# Reshaping a minibinder against an archaeal methyltransferase

We began with a minibinder of 67 residues that lay with one strand paired to a strand of its target and a helix resting alongside. That target was a class I SAM-dependent methyltransferase from Archaea.

Target sequence: MESPVEQHWGKLSSSYNDRMNVYCQKRFIALIKKHAKGKILDVGCGTGYVQDNLGKKSVGMDITFGLLRENRNDVVCADAGHLPFRSNMFDTVYSINLLEHVPDPVQVVEECRRVLKKNGMFILITPNKGMELALEVAEKLSLKIPEGPHKFLNSSELEVLAKNGLRQISSGRIVFFPNELGIVSRIFEEMESLLQPFCFLLFSISRKEK

Starting binder: MHEVRGDGDSATVRLDDTTTITLVRDRAERRFWVSINGEDVAALRLDSDDQDPVEILREFLDLLGLD

Predicted structure:
Amino acid sequence: MESPVEQHWGKLSSSYNDRMNVYCQKRFIALIKKHAKGKILDVGCGTGYVQDNLGKKSVGMDITFGLLRENRNDVVCADAGHLPFRSNMFDTVYSINLLEHVPDPVQVVEECRRVLKKNGMFILITPNKGMELALEVAEKLSLKIPEGPHKFLNSSELEVLAKNGLRQISSGRIVFFPNELGIVSRIFEEMESLLQPFCFLLFSISRKEK
Amino acid sequence: MHEVRGDGDSATVRLDDTTTITLVRDRAERRFWVSINGEDVAALRLDSDDQDPVEILREFLDLLGLD
């Protein structure tokens, strides 16, 4: 049985991640919603939280069928490096927090481009390398549940991936403030403040030429 | 052109001698479950009770470029 201190920090770490996840999700959902149109593919859709909040129908895919059982949208179990769709099928393809987990992000972007229609929109969102350092620090201090395998990208790496047969329209960062933890502990607030400068996601919006 | 066959609750298509795709309505989960040779590979929304499984499977095949 865990000690009361371990239970307290485990609960605080989970609550912080939940609020941070929701805040980040609202920000990138707004970005997707602004640009997504027509036939939409969510690559790495998981349980469908983003799909459920678009207000439009979308097809999702994920390699883990167990997650797709919880997803109430149209979903297909597949490997993102080998999408099971015809070329030029979708008006919008987006991928959120997937590239850091795949063995070949170049191949995944190539497949996303292939299934995208000419003049279609590709939206890519991924954690930056600075966020990797923040997460590693949090894990060492037992403030966050360890993430699965990942390799985060920097802005230059994302730019190269996003320009593979695509014309970049915009790019930037999604910065979030984890200041609404609801916990008075000064130790937790100090750890949050230390991690804040590294808490951003990179985004790229590109259009398939011709 | 593969012939899609079905009834009110299921649809099936044989792509070749070794590959069969089956779609089955699940009213409790409000899903159509799609399997290839008995292994679940997709799930589609069940929006209303009058959706025809044969039509849904044809749309799924078109999505995958299978016809």

Every structure and binding effect here was computed rather than measured, and any of them may be mistaken.

In the binder's fifth strand, Val41 and Ala43 made backbone hydrogen bonds with the target's Cys77 and Val75. On one side, binder Trp33 and Asp40 met a target helix carrying Phe65 and Arg69. On the other, Leu63 and Leu64 of the binder's helix settled against a hydrophobic patch around target Phe85. Each step was compared with the parent sequence, meaning the best design up to that point.

## Step 1: Ala43Ile

We start in the binder's pairing strand, where Ala43, which held target Val75 through its backbone alone, became isoleucine. The modelled interface improved, and the mutation entered the parent sequence.

Ile43 kept the backbone pairing and added side-chain contacts with target Phe65, Leu68, Arg69 and Val75. Isoleucine is well suited to strands, and it probably filled a hydrophobic space that alanine had left open.

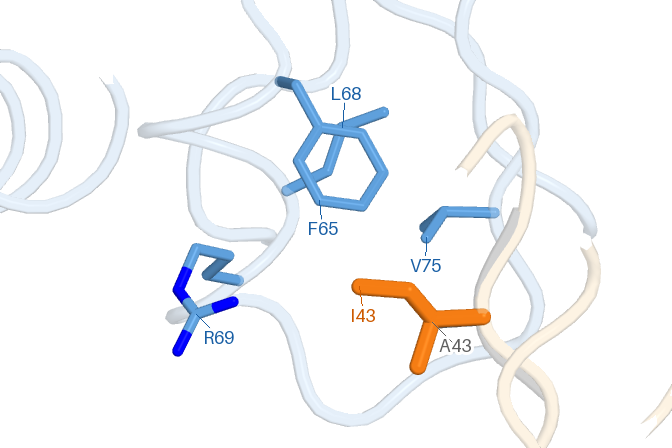
Ala43Ile is shown with the old side chain in gray, the new one in orange, and target Phe65, Leu68, Arg69 and Val75 in blue. Each close-up shows one of several predicted models, with close polar atoms joined by dashes; the discussion ignores those that don't recur across predictions.

## Step 2: Phe60Tyr + Leu64Thr

Both mutations lay in the binder's helix, where Phe60 grazed target Val76 and Leu64 rested against target Pro84 and Phe85. The pair was predicted to be tolerated, with no clear gain, so the parent sequence stayed.

Tyr60 still only brushed Val76, while Thr64 kept Pro84 and let go of Phe85. That contact may have been dispensable, although the two mutations could also have offset each other.

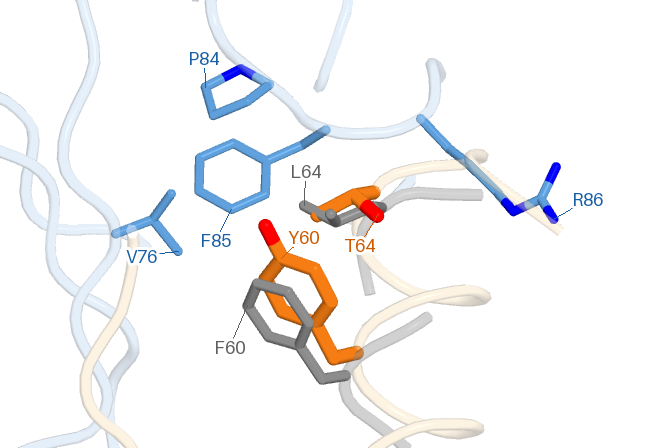
Phe60Tyr + Leu64Thr appears with target Val76, Pro84, Phe85 and Arg86.

## Step 3: Ala42Tyr + Leu44His

Back on the binder's strand, rings replaced Ala42, which touched target Val76, and Leu44, which touched target Asp74. Predicted affinity decreased sharply, and both mutations were dropped.

The binder could no longer be placed reliably, leaving no new contacts to inspect. Tyrosine may have crowded the paired strands, but histidine could have shared the blame.

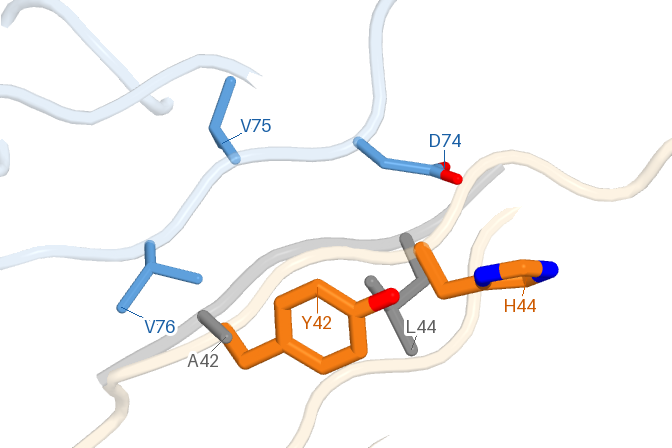
Ala42Tyr + Leu44His is drawn with target Asp74, Val75 and Val76.

## Step 4: Leu64Phe

Binder Leu64, lying against target Pro84 and Phe85, next became phenylalanine. This variant was a poorer predicted binder and was set aside.

The ring retained both neighbours and also reached target Val76. More contact did not mean a better fit, perhaps because the bulky ring sat awkwardly between helix and target.

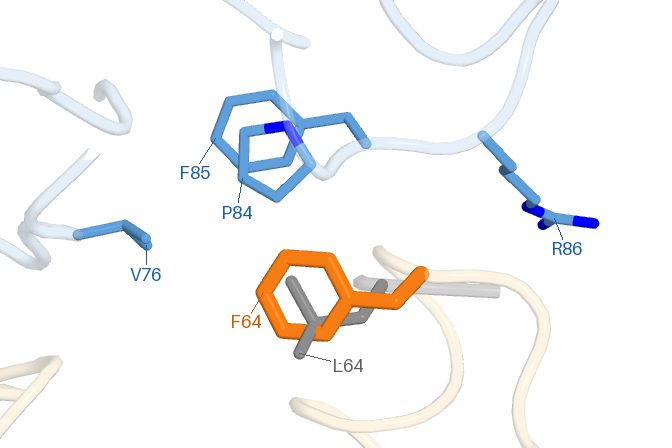
Leu64Phe is shown beside target Val76, Pro84, Phe85 and Arg86.

## Step 5: Arg45His

Histidine replaced Arg45 of the binder's strand, which touched target Asn73, hydrogen-bonded through its backbone to Asp74, and sat near the similarly charged Lys57. The modelled interaction got weaker, so arginine remained.

His45 removed the charge repulsion, kept the Asp74 bond, leaned on target Arg72 and Asn73, and bonded to the backbones of Asn71 and Asn73. Elsewhere, however, binder Arg31 lost its bond to Asn71, and binder Ile43 lost target Leu68. Those losses may have outweighed the local gains.

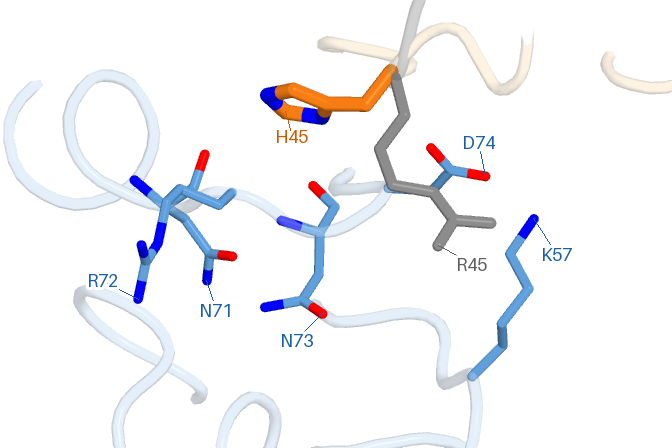
Arg45His appears with target Lys57, Asn71, Arg72, Asn73 and Asp74.

## Step 6: Arg45Ala + Asp67Asn

The same arginine, beside target Asn73 and Asp74, became alanine, while the binder's terminal Asp67, in faint contact with target Arg86, became asparagine. The modelled interface deteriorated, and neither mutation was kept.

Ala45 retained only the backbone bond to Asp74. Asn67 still skimmed Arg86, but binder Asp62 lost its salt bridge to that residue. Either mutation could have been responsible.

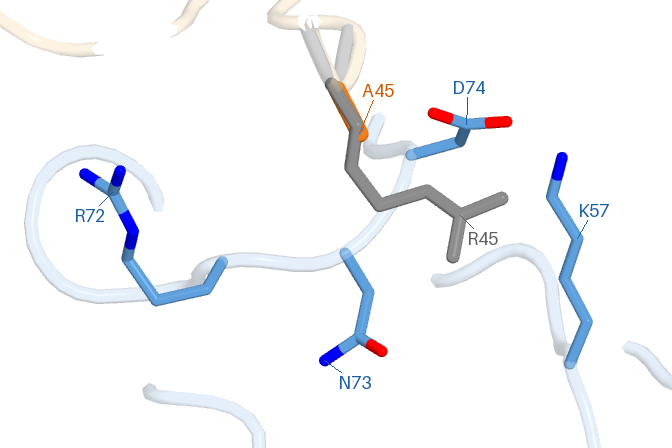
Arg45Ala is drawn with target Lys57, Arg72, Asn73 and Asp74.

## Step 7: Asp40His + Leu44Ile

This step changed two binder strand residues, Asp40 against target Phe65 and Leu44 against target Asp74. Together the mutations were predicted to be damaging, and the parent sequence stood.

His40 still met Phe65, but Ile44 hardly reached Asp74. Leucine's shape may have fitted better than its isomer's, though that effect could not be separated from the histidine's.

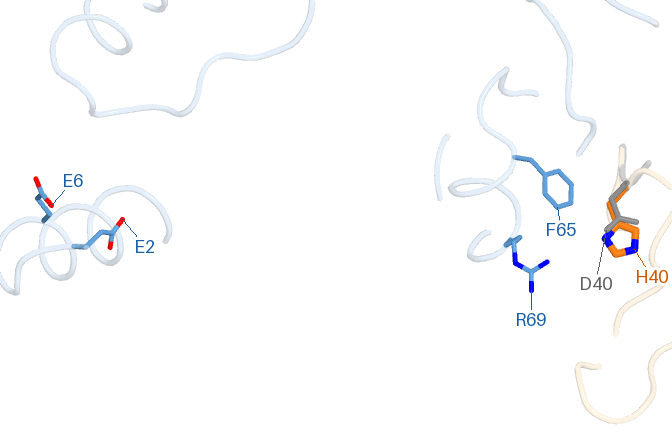
Asp40His is shown with target Glu2, Glu6, Phe65 and Arg69.

## Step 8: Ala42Leu

Binder Ala42, whose methyl group sat on target Val76, became leucine. The result was a far poorer predicted binder, which was discarded.

No dependable binding arrangement emerged. As with the earlier tyrosine variant, a plausible reading was that this position had little room for a larger side chain.

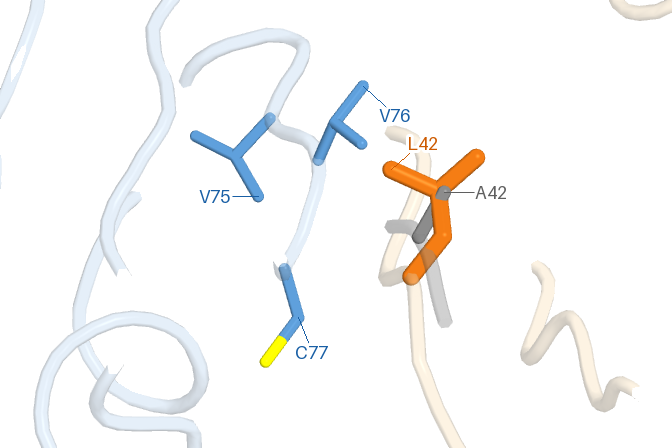
Ala42Leu appears with target Val75, Val76 and Cys77.

## Step 9: Leu63Lys

In the binder's helix, lysine replaced Leu63, which nestled among target Phe85, Met89 and Phe90. The modelled interaction got much weaker, and leucine stayed.

Lys63 touched Met89 and had a backbone hydrogen bond with target Arg86, but it lost both aromatic rings, and binder Ile43 slipped off target Leu68. A charged side chain was probably a poor match for this oily patch.

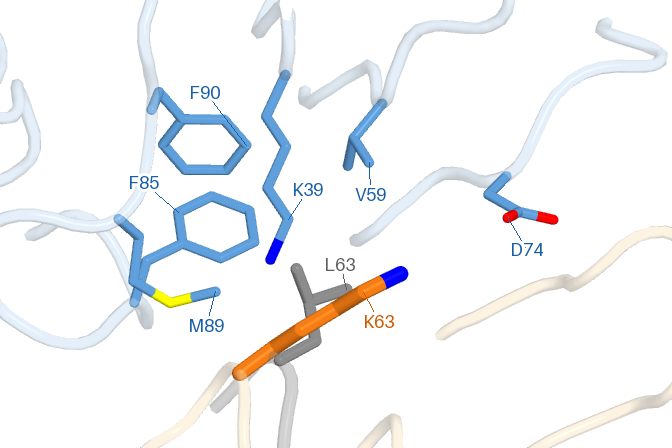
Leu63Lys is drawn with target residues including Val59, Phe85, Met89 and Phe90.

## Step 10: Ile36Thr + Asp62Val

Ile36, in the binder's fourth strand, had no lasting contact with the target. Asp62, in its helix, held target Arg86 by a salt bridge and a backbone hydrogen bond. With threonine and valine in their places, predicted affinity increased, and both joined Ile43 in the parent sequence.

Thr36 made no steady contact either, and Val62 only brushed target Arg86 and Met89. Binder Phe60 now pressed on target Val76, while binder Leu64 lost target Phe85. The helix may have settled more favorably, but the contacts did not clearly explain the gain or assign it to either mutation.

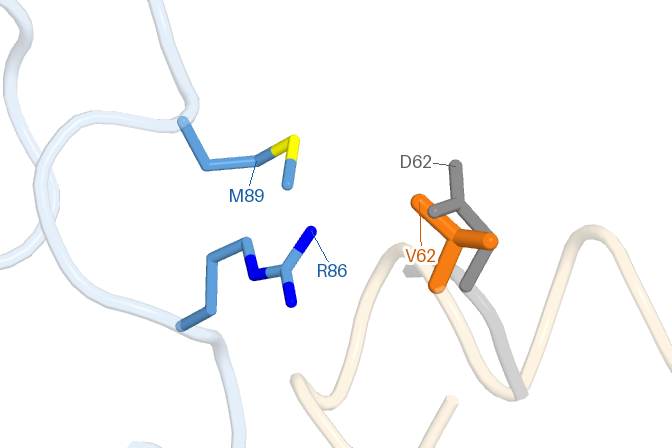
Asp62Val is shown beside target Arg86 and Met89.

## Step 11: Val41Gln + Arg45Trp

Glutamine replaced binder Val41, the backbone partner of target Cys77, and tryptophan replaced binder Arg45, which now lay against target Arg72 and Asn73. The modelled interface deteriorated badly, so the pair went no further.

Both new residues added hydrogen bonds to the target backbone, Gln41 at Cys77 and Trp45 at Asn71 and Asn73. Yet binder Arg31 lost its bonds to target Arg69 and Asn71, and binder Leu63 lost target Phe90. As with histidine, a ring at position 45 may have displaced Arg31, though Gln41 could also have contributed.

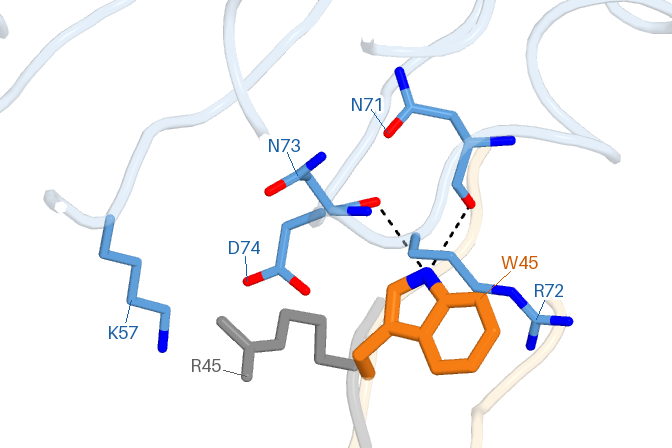
Arg45Trp appears with target Lys57, Asn71, Arg72, Asn73 and Asp74.

## Step 12: Leu64Asn

Binder Leu64, resting on target Pro84, became asparagine. The mutation was predicted to be severely damaging and was not retained.

Asn64 made only glancing contact with target Val76, Pro84 and Phe85. Binder Phe60 lost Val76, and binder Leu63 lost both target Phe90 and its backbone bond to Arg86. The polar amide seemed to loosen the helix's hold more widely.

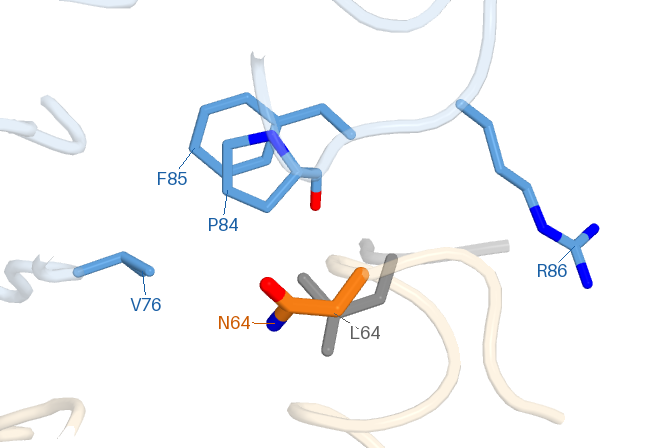
Leu64Asn is drawn with target Val76, Pro84, Phe85 and Arg86.

## Step 13: Leu44Glu

On the binder's strand, glutamate took the place of Leu44, which leaned on target Asp74. Predicted affinity decreased steeply, leaving the parent sequence unchanged.

The binder's position became uncertain, so its contacts could not be read. Repulsion between glutamate and Asp74, both negatively charged, was a likely cause.

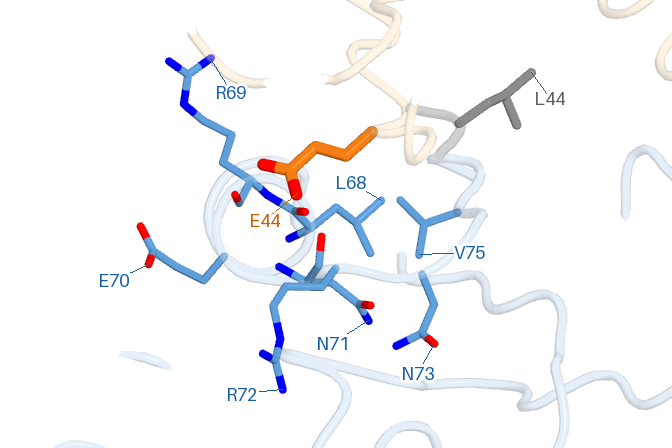
Leu44Glu is laid onto the earlier design's pose, with target Leu68 through Asn73 and Val75 drawn.

## Step 14: Arg45Pro + Leu64Thr

Proline replaced binder Arg45, which touched target Arg72 and Asn73 and bonded to Asp74, while threonine replaced binder Leu64 on target Pro84. The modelled interaction got far weaker, and both were rejected.

Pro45 touched Asn73 and Asp74 but lost the backbone bond, consistent with proline's lack of an amide hydrogen. Thr64 barely reached the target, and binder Phe60 and Leu63 both lost contacts. Threonine's earlier tolerance cast suspicion on proline, but that had been in a different sequence.

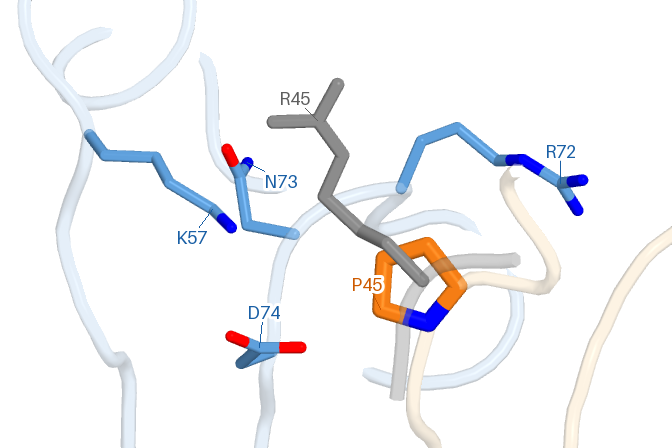
Arg45Pro is shown with target Lys57, Arg72, Asn73 and Asp74.

## Step 15: Asp40Glu

Binder Asp40, on the strand beside target Phe65, was lengthened to glutamate. Predicted affinity was essentially unchanged, and the parent sequence kept aspartate.

Glu40 held on to Phe65 and formed a salt bridge with target Arg69. Competition from water or the cost of ordering a longer side chain may have cancelled the benefit.

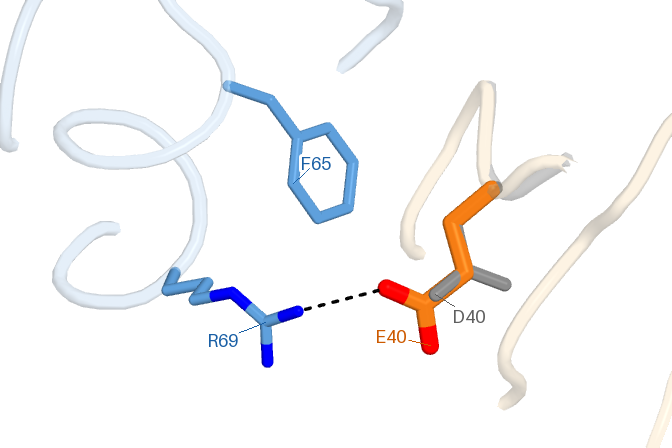
Asp40Glu appears beside target Phe65 and Arg69.

## The resulting design: Ile36Thr + Ala43Ile + Asp62Val

The best design overall came from step 10. It was a far better predicted binder than the starting one, with a confidently modelled interface.

Final binder: MHEVRGDGDSATVRLDDTTTITLVRDRAERRFWVSTNGEDVAILRLDSDDQDPVEILREFLVLLGLD

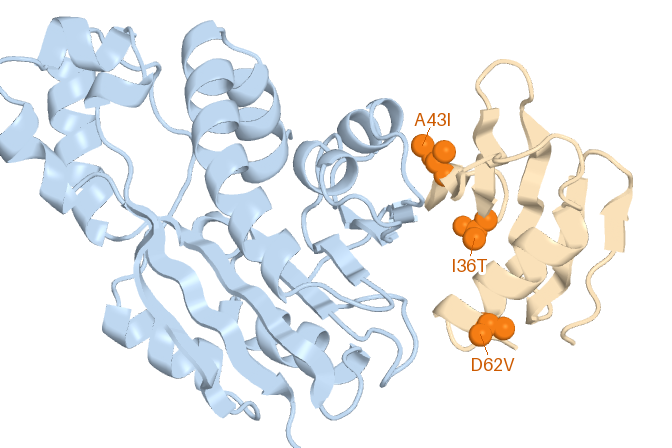
The whole final complex is shown with the target in pale blue, the binder in pale orange, and side chains that differ from the start as orange spheres.

So what did this target want? The predictions favored backbone pairing from binder positions 41 and 43 to target Cys77 and Val75, with a small alanine at 42, a hydrophobic isoleucine at 43 reaching the target helix, and leucine at 44. Arginine at 45 outperformed every variant that replaced it, and binder Arg31 seemed best left bonded to the target backbone. In the binder's helix, they favored leucine at 63 against target Phe85, Met89 and Phe90, and leucine at 64 against target Pro84, with Thr36 and Val62 supported only as a pair.

They argued against bulk at 42, negative charge at 44, lysine at 63, and phenylalanine or asparagine at 64. Added hydrogen bonds and salt bridges were no guarantee of better predicted binding, especially when existing contacts were lost along the way.